How can a small antibody hold a surface where greasy side chains lie among charged and polar loops? This site on a bacterial lactoylglutathione lyase offers strands bearing valine, isoleucine and tyrosine, bordered by lysines, glutamates and asparagines. A binder has to cover the first group while giving the second either partners or access to water.

The target sequence is: MKLKFNHIGIACENISEVIVFLESTFNIVSKSKIIYHENHGVDACLLTNDDGTNIELVSGKNIESFVKKKQFLYHSCWEVNNIETAIKNFCDNDAVLISEPKESLLFNNRKVAFLYTSVGILELLESE

The starting nanobody is: EVQLVESGGGLVQAGGSLRLSCVASGITIDDLWTAWYRQPPGNERDWVATINGDVTTYADSVKGRFTVSRDNAKNTLYLQMNSLEPEDTATYYCWDMSYAIWGQGTLVTVSS

Predicted starting complex, target first:
């Protein structure tokens, strides 16, 4: 199974304030609109630094616990060619699925799923 | 001792209801993700429902029929299962992210 890194995910109390911080300190070359993900109850925004690193900012009640605990860097996202097969492979290796695959507006309705693993929370994103 | 103990399983006819409980001891169920899973006989353990803070999410197969809730004062997670179907027959487990532990399970059998 091949995995391609896509982004890091940052839990935010206020996405707009974090955008201002990143634009003032990083070299942001791309910034998406803030998109509401009904399936996950969060707002999200994707930024790209000039070195190609993608940063997803996330706010909302579903990640409020991470903000309260100051666990701001809370997930990484990896692309897979088949999300159902990848979920099974991860779960066969002691990962725990914490949401089944749902379409993500931020990623053009590509399916995403979240897993709890020994290396943190992983988001799987199905390839185009 | 850190443990989760599920209860409330049993035999029920199709169309019936059950309420499962998961009582935590030695730990506090907090605002991070806690969840119910089920393992049908001879099959893999499947995700059923998650509660994270006040936000609940459900597998498509149970949406509209099952409700997860939490009582922090009693350190207890609940699963209200309505309109039960034979395909819901499974051992039900709770899981807590803070300690990454499983309960021992409670068997639900739904007869046709």
């Amino acid at each position: 199974m091949k995995l391609k890194f896509n982004h890091i995910g940052i839990a935010c109390e206020n996405i707009s304030e974090v955008i201002v911080f990143l634009e003032s300190t990083f070299n942001i070359v791309s910034k998406s609109k803030i998109i509401y993900h009904e399936n996950h109850g969060v707002d999200a925004c994707l930024l790209t630094n000039d070195d190609g690193t993608n940063i997803e900012l996330v706010s909302g009640k579903n990640i409020e616990s991470f903000v309260k605990k100051k666990q701001f860097l809370y997930h990484s996202c990896w692309e897979v060619n088949n999300i159902e097969t990848a979920i099974k492979n991860f779960c066969d290796n002691d990962a725990v699925l914490i949401s089944e695959p749902k379409e993500s507006l931020l990623f053009n309705n590509r399916k995403v799923a979240f897993l709890y693993t020994s290396v943190g929370i992983l988001e799987l994103l199905e390839s185009e | 001792e850190v443990q989760l103990v599920e209860s409330g399983g049993g035999l029920v006819q199709a169309g019936g209801s059950l309420r499962l409980s998961c009582v935590a001891s030695g730990i506090t169920i907090d605002d991070l993700w806690t969840a119910w899973y089920r393992q049908p006989p001879g099959n893999e353990r499947d995700w059923v429902a998650t509660i994270n803070g006040d936000v609940t999410t459900y597998a498509d197969s149970v949406k509209g029929r099952f409700t997860v809730s939490r009582d922090n004062a009693k350190n207890t997670l609940y699963l209200q299962m309505n309109s039960l179907e034979p395909e819901d027959t499974a051992t039900y487990y709770c899981w807590d992210m803070s300690y990454a532990i499983w309960g021992q399970g409670t068997l639900v059998t739904v007869s046709s």

All structures and binding outcomes here come from computational prediction, not measurement. Numbering runs sequentially along each chain rather than by an antibody scheme. Each variant edits the parent, meaning the best nanobody so far, and residues are the binder's unless assigned to the target.

The first variant changes asparagine 52 to arginine and alanine 59 to valine, both in CDR2. Asn52 hydrogen-bonds to the side chain and backbone of target Asn62, while Ala59 grazes target Glu100. The pair is predicted to impair binding. No reliable pose emerges, though arginine may be too long to replace asparagine's close contacts.

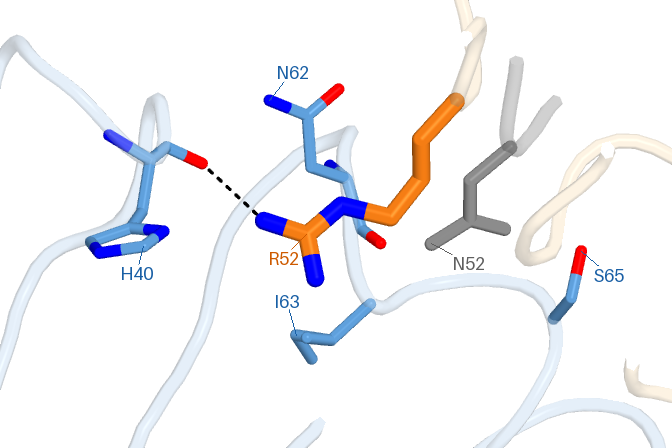
Asparagine 52 to arginine near target Asn62 and Ser65, with the old side chain gray, the new one orange and target residues blue. Each close-up shows one of several predicted models, with close polar atoms joined by dashes; the text follows the consensus of the predictions, so the two can differ.

Next come valine 55 to alanine and alanine 59 to asparagine. In CDR2, Val55 rests against target Asn62, and Ala59 skims target Glu100. Predicted binding is about the same. Both new residues touch the target only lightly, and Met97 gains contact with target Phe66, perhaps offsetting the lost packing.

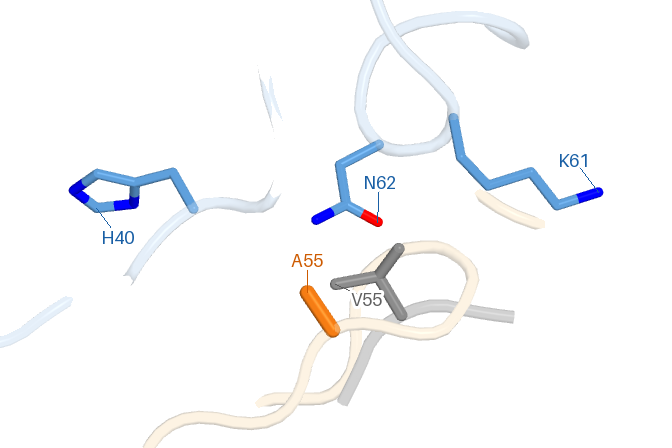
Valine 55 to alanine beside target His40, Lys61 and Asn62.

Aspartate 54 to tryptophan is paired with methionine 97 to leucine. Asp54 in CDR2 forms a salt bridge with target Lys61, and Met97 in CDR3 lies against target Ile98, Tyr116 and Ile121. The variant is predicted to bind more weakly. Its placement is uncertain, and either the lost charge or the altered shapes could be responsible.

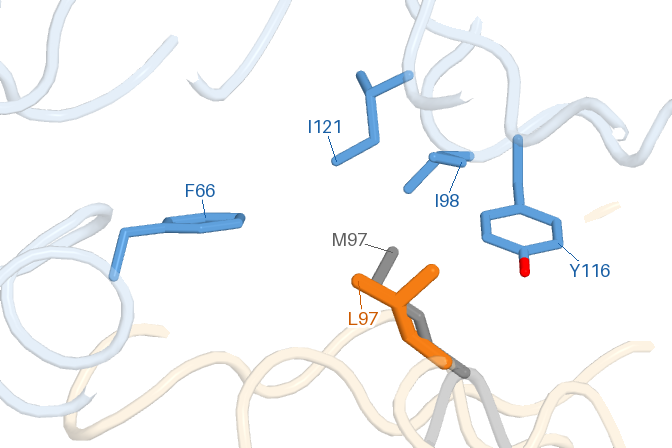
Methionine 97 to leucine among target Phe66, Ile98, Tyr116 and Ile121.

Another variant takes threonine 57 to arginine and alanine 100 to threonine. Thr57 in CDR2 just reaches target Asn39, while Ala100 in CDR3 sits on target Tyr116. These edits are predicted to impair binding. Crowding is plausible, but there is no dependable pose to confirm it.

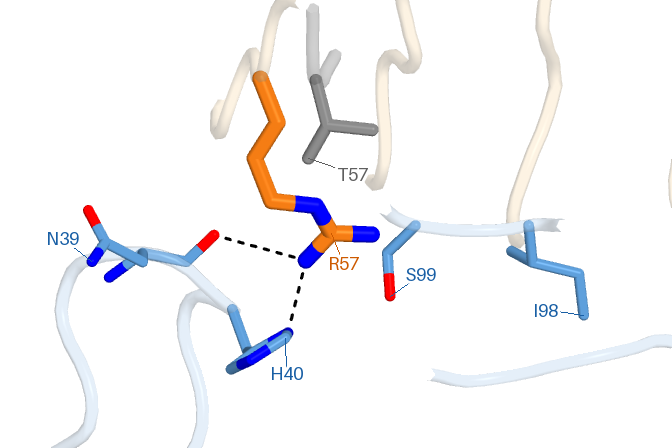
Threonine 57 to arginine near target Asn39, His40 and Ser99.

Leucine 32 to phenylalanine comes with methionine 97 to glutamate. Leu32 in CDR1 contacts target Ser65 and Phe66, and Met97 covers the hydrophobic patch around target Ile98. Weaker binding is predicted. The geometry is unresolved, but burying a carboxylate on that patch would probably be costly.

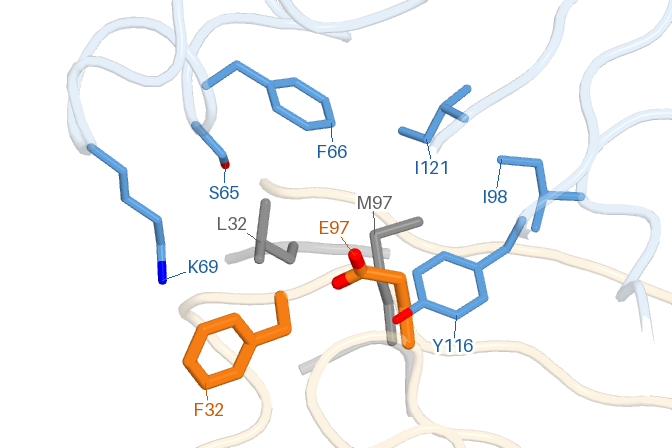
Leucine 32 to phenylalanine and methionine 97 to glutamate, laid onto the parent's pose near target Phe66, Ile98 and Tyr116.

Within CDR3, methionine 97 to valine joins serine 98 to aspartate. Met97 meets target Ile98, Tyr116 and Ile121, whereas Ser98 has no lasting partner. The combination is predicted to impair binding. It cannot be placed with confidence; valine may lack methionine's reach.

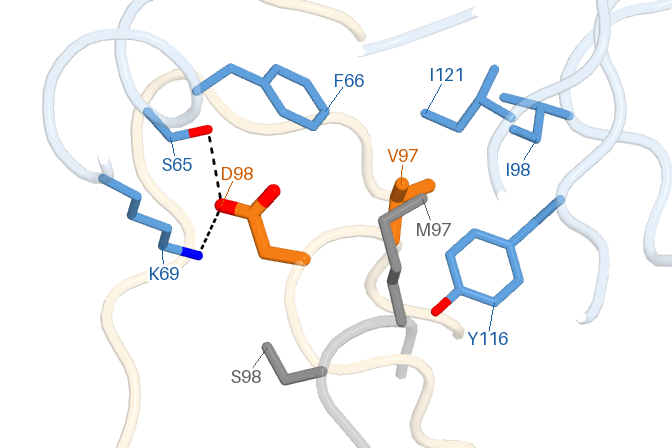
Methionine 97 to valine and serine 98 to aspartate near target Lys69, Ile98 and Tyr116.

Leucine 32 to tyrosine and methionine 97 to asparagine put polar groups where the parent touches target Phe66 and Ile98, respectively. This variant is predicted to bind more weakly. Again no pose is convincing, although a short amide seems a poor match for the hydrophobic patch.

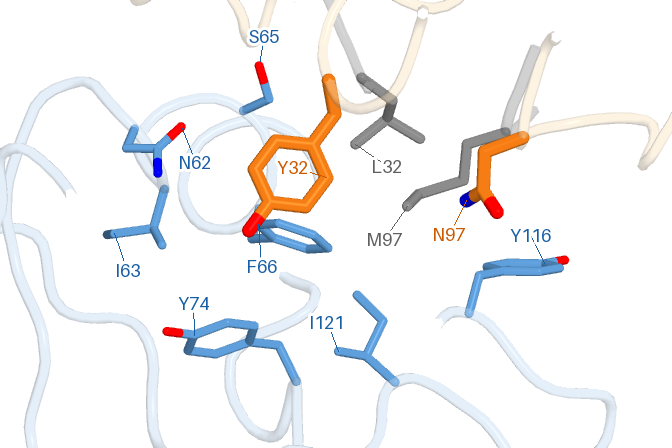
Leucine 32 to tyrosine and methionine 97 to asparagine, laid onto the parent's pose near target Ser65, Phe66 and Tyr116.

Asparagine 52 to aspartate and alanine 100 to methionine alter the residues facing target Asn62 and Tyr116. Together they are predicted to impair binding. Aspartate loses the amide's hydrogen-bond donor and methionine needs more room, but without a settled pose neither can be blamed.

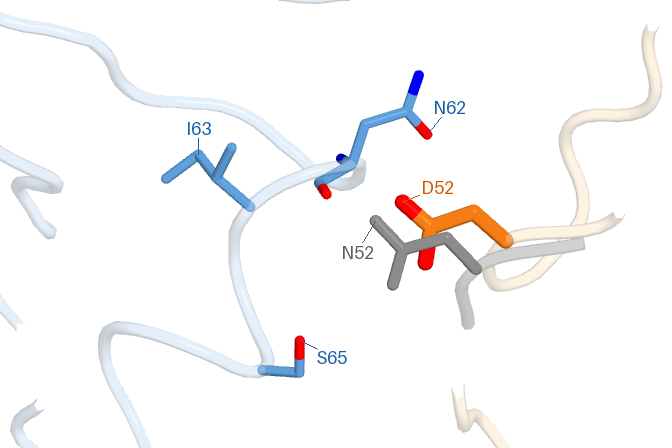
Asparagine 52 to aspartate beside target Asn62, Ile63 and Ser65.

A single edit, threonine 57 to phenylalanine, enlarges a residue that brushes target Asn39. Predicted binding is essentially unchanged. The ring settles against target His40 and Asn62, but Thr50 loses its hydrogen bond to the backbone of target Ile98, so gain and loss may cancel. The starting design remains the parent.

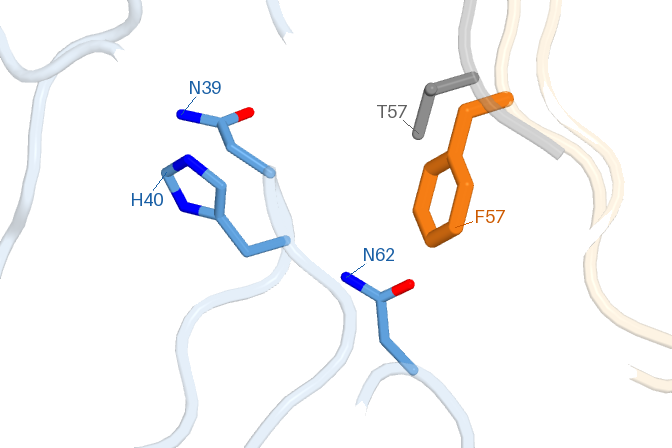
Threonine 57 to phenylalanine near target Asn39, His40 and Asn62.

Asparagine 52 to proline is combined with serine 98 to aspartate. Asn52 hydrogen-bonds to target Asn62, and Ser98 makes no steady contact. The variant is predicted to bind more tightly and becomes the parent.

Pro52 rests on target Asn62, while Trp33 gains a hydrogen bond to that residue's backbone and contact with target Phe66. Asp98 takes over from Asp30 in a salt bridge with target Lys69. Proline restricts the backbone and may steady CDR2, but neither edit is tested alone, and Asp98 did not suffice alongside Val97.

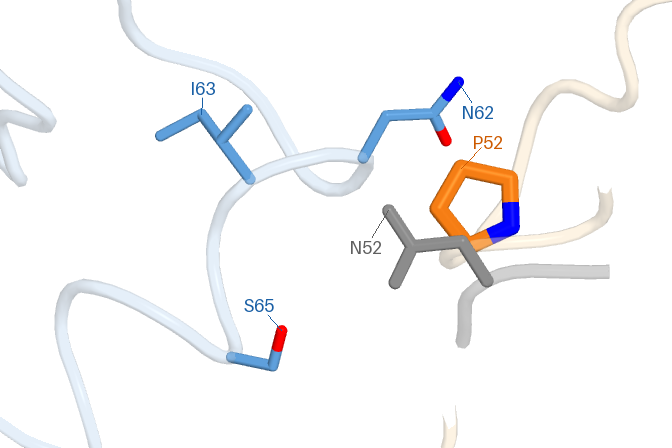
Asparagine 52 to proline beside target Asn62, Ile63 and Ser65.

On this parent, valine 55 to isoleucine accompanies methionine 97 to aspartate. Val55 now touches target Gly41 and bonds through its backbone to target Asn62; Met97 contacts target Phe66, Tyr116 and Ile121. The variant is predicted to bind far more weakly. No trustworthy pose results, and a charge on the hydrophobic patch or added bulk at 55 could each contribute.

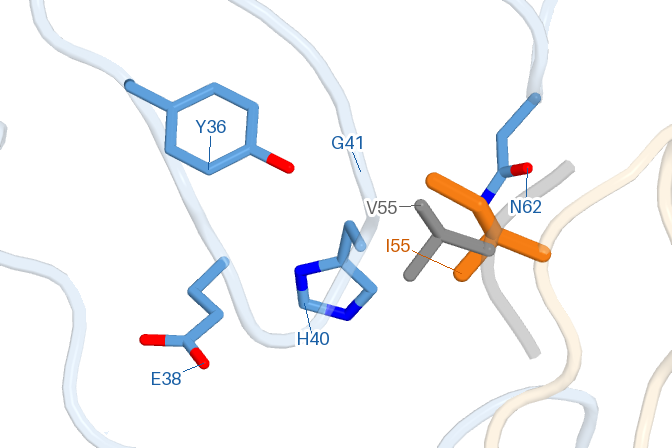
Valine 55 to isoleucine near target His40, Gly41 and Asn62.

Tryptophan 33 to leucine is tried with valine 55 to histidine. Trp33 in CDR1 spans target Phe66 and Ile98 and bonds to the backbone of target Asn62, while Val55 adjoins target Gly41. The edits are predicted to impair binding. His55 adds hydrogen bonds to the backbone of target Glu38 and Asn39, but Leu33 keeps no stable contact. The additions apparently cannot replace the large ring, though histidine may carry its own cost.

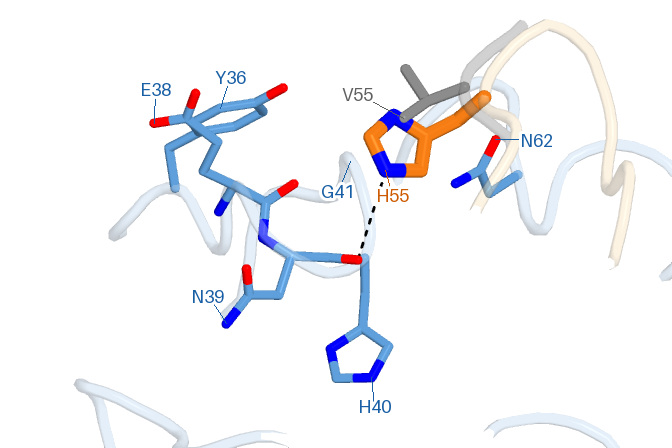
Valine 55 to histidine near target Glu38, Asn39, His40 and Gly41.

Aspartate 54 to glutamate lengthens a residue that has a salt bridge to target Lys61 and a backbone hydrogen bond to target Asn62. Predicted binding holds level, and the parent stays. Glu54 still touches target Lys61 but makes neither bond, suggesting that these two are dispensable here.

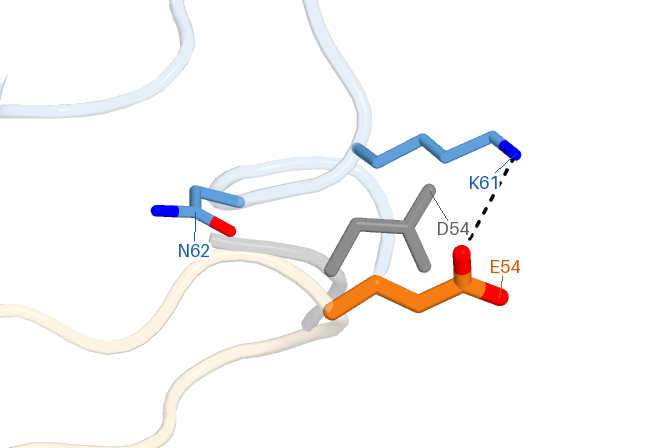
Aspartate 54 to glutamate beside target Lys61 and Asn62.

Threonine 50 to tryptophan and proline 52 to tyrosine bring two rings into CDR2. Thr50 hydrogen-bonds to the backbone of target Ile98, and Pro52 lies on target Asn62. The pair is predicted to impair binding severely. The variant has no reliable placement, possibly because this closely fitted stretch lacks room for the rings.

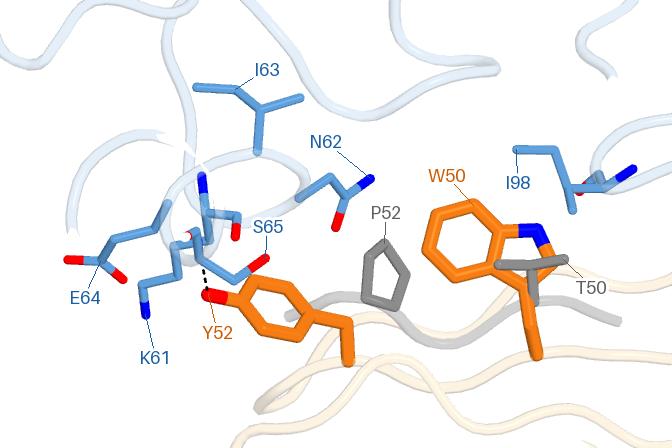
Threonine 50 to tryptophan and proline 52 to tyrosine near target Asn62 and Ile98.

Tyrosine 58 to isoleucine comes with tryptophan 95 to methionine. Tyr58 in CDR2 bonds through its backbone to target Lys102, and Trp95 in CDR3 covers target Val96, Ile98 and Tyr116. These edits are predicted to improve binding, and both are carried forward.

Ile58 only grazes target Glu100, and Met95 retains just target Tyr116. However, Thr50, Thr57 and Asp60 gain packing on target Ile98, Ser99 and Glu100, respectively, while a few other contacts disappear. The smaller side chains may let the binder settle along this stretch, though their contributions cannot be separated.

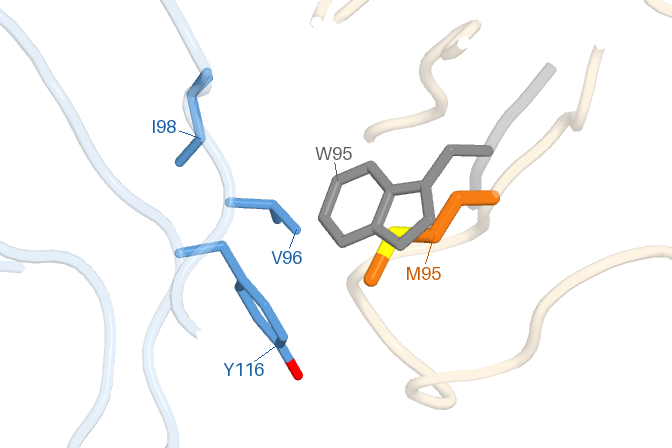
Tryptophan 95 to methionine near target Val96, Ile98 and Tyr116.

Aspartate 31 to glycine removes a CDR1 side chain that now pairs with target Lys68. Binding is predicted to stay much the same, and the edit is not kept. Gly31 makes a backbone hydrogen bond to target Ser65, which may compensate for the salt bridge.

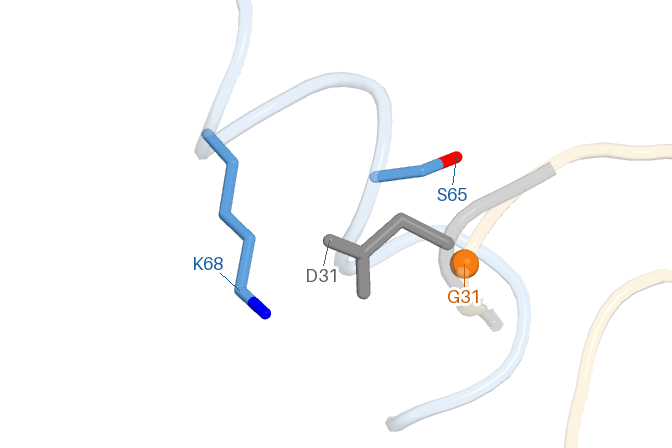
Aspartate 31 to glycine beside target Ser65 and Lys68.

Valine 55 to phenylalanine changes a residue that lies against target His40 and Gly41 and bonds through its backbone to target Asn62. The variant is predicted to bind much more weakly. The ring touches all three, yet binder positions 54 and 55 both lose their backbone bonds to target Asn62. Its bulk probably displaces the loop, which fits the earlier tolerance of alanine.

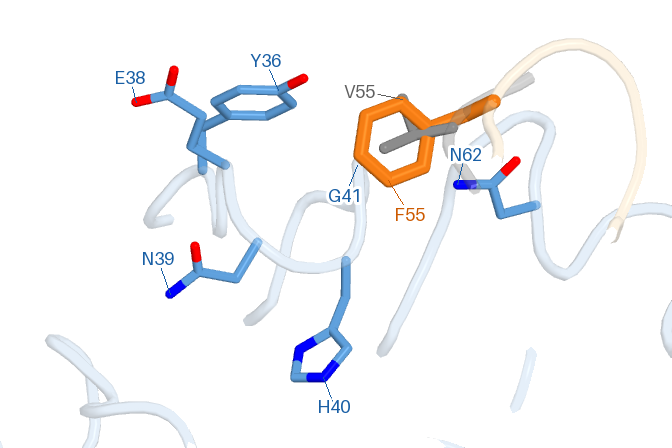
Valine 55 to phenylalanine near target His40, Gly41 and Asn62.

Leucine 32 to valine shortens a CDR1 residue that by now only brushes target Lys69. The edit is predicted to improve binding and is kept. Val32 makes the same faint contact, and Ala100 regains packing on target Tyr116. The local contacts do not explain the gain.

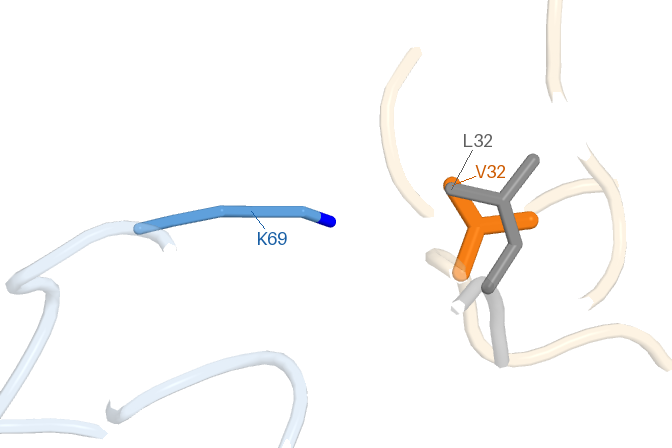
Leucine 32 to valine beside target Lys69.

The best design therefore carries Val32, Pro52, Ile58, Met95 and Asp98. It has a confidently modelled interface and is predicted to bind far more tightly than the starting nanobody.

Its sequence is: EVQLVESGGGLVQAGGSLRLSCVASGITIDDVWTAWYRQPPGNERDWVATIPGDVTTIADSVKGRFTVSRDNAKNTLYLQMNSLEPEDTATYYCMDMDYAIWGQGTLVTVSS

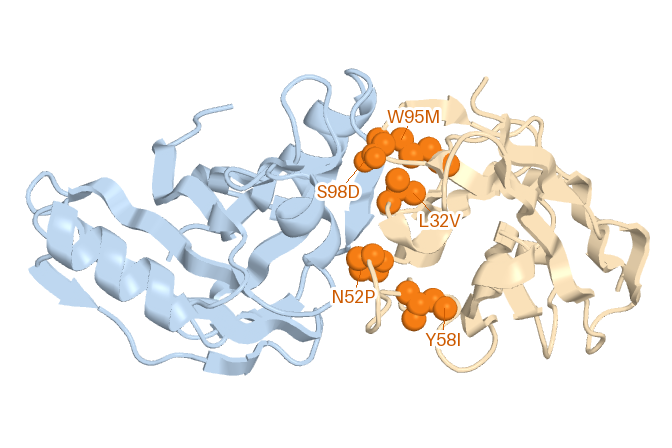
The final complex, with the target pale blue, the binder pale orange and side chains that differ from the start as orange spheres.

The predictions favor a binder that covers the target's hydrophobic patch with a large aromatic residue at 33 and flexible, nonpolar methionines at 95 and 97. Framework residues Tyr37, Trp47 and Trp102 extend that cover along the target from Val96 to Glu100, although no variant tests them. CDR2 fares best with compact side chains: Thr50 bonds to the backbone of target Ile98, Pro52 rests on target Asn62, and the backbone from Gly53 to Val55 hydrogen-bonds to that same asparagine. At the rim, the favored design has a small hydrophobic residue at 32, isoleucine at 58 and an aspartate at 98 facing target Lys69.

The predictions argue against bulk at 55 and, less directly because those edits come in pairs, against large residues at 50 or 52, a smaller one at 33, and polar or branched replacements for Met97. On this surface, extra side-chain contact appears to offer little when it costs the backbone its fit.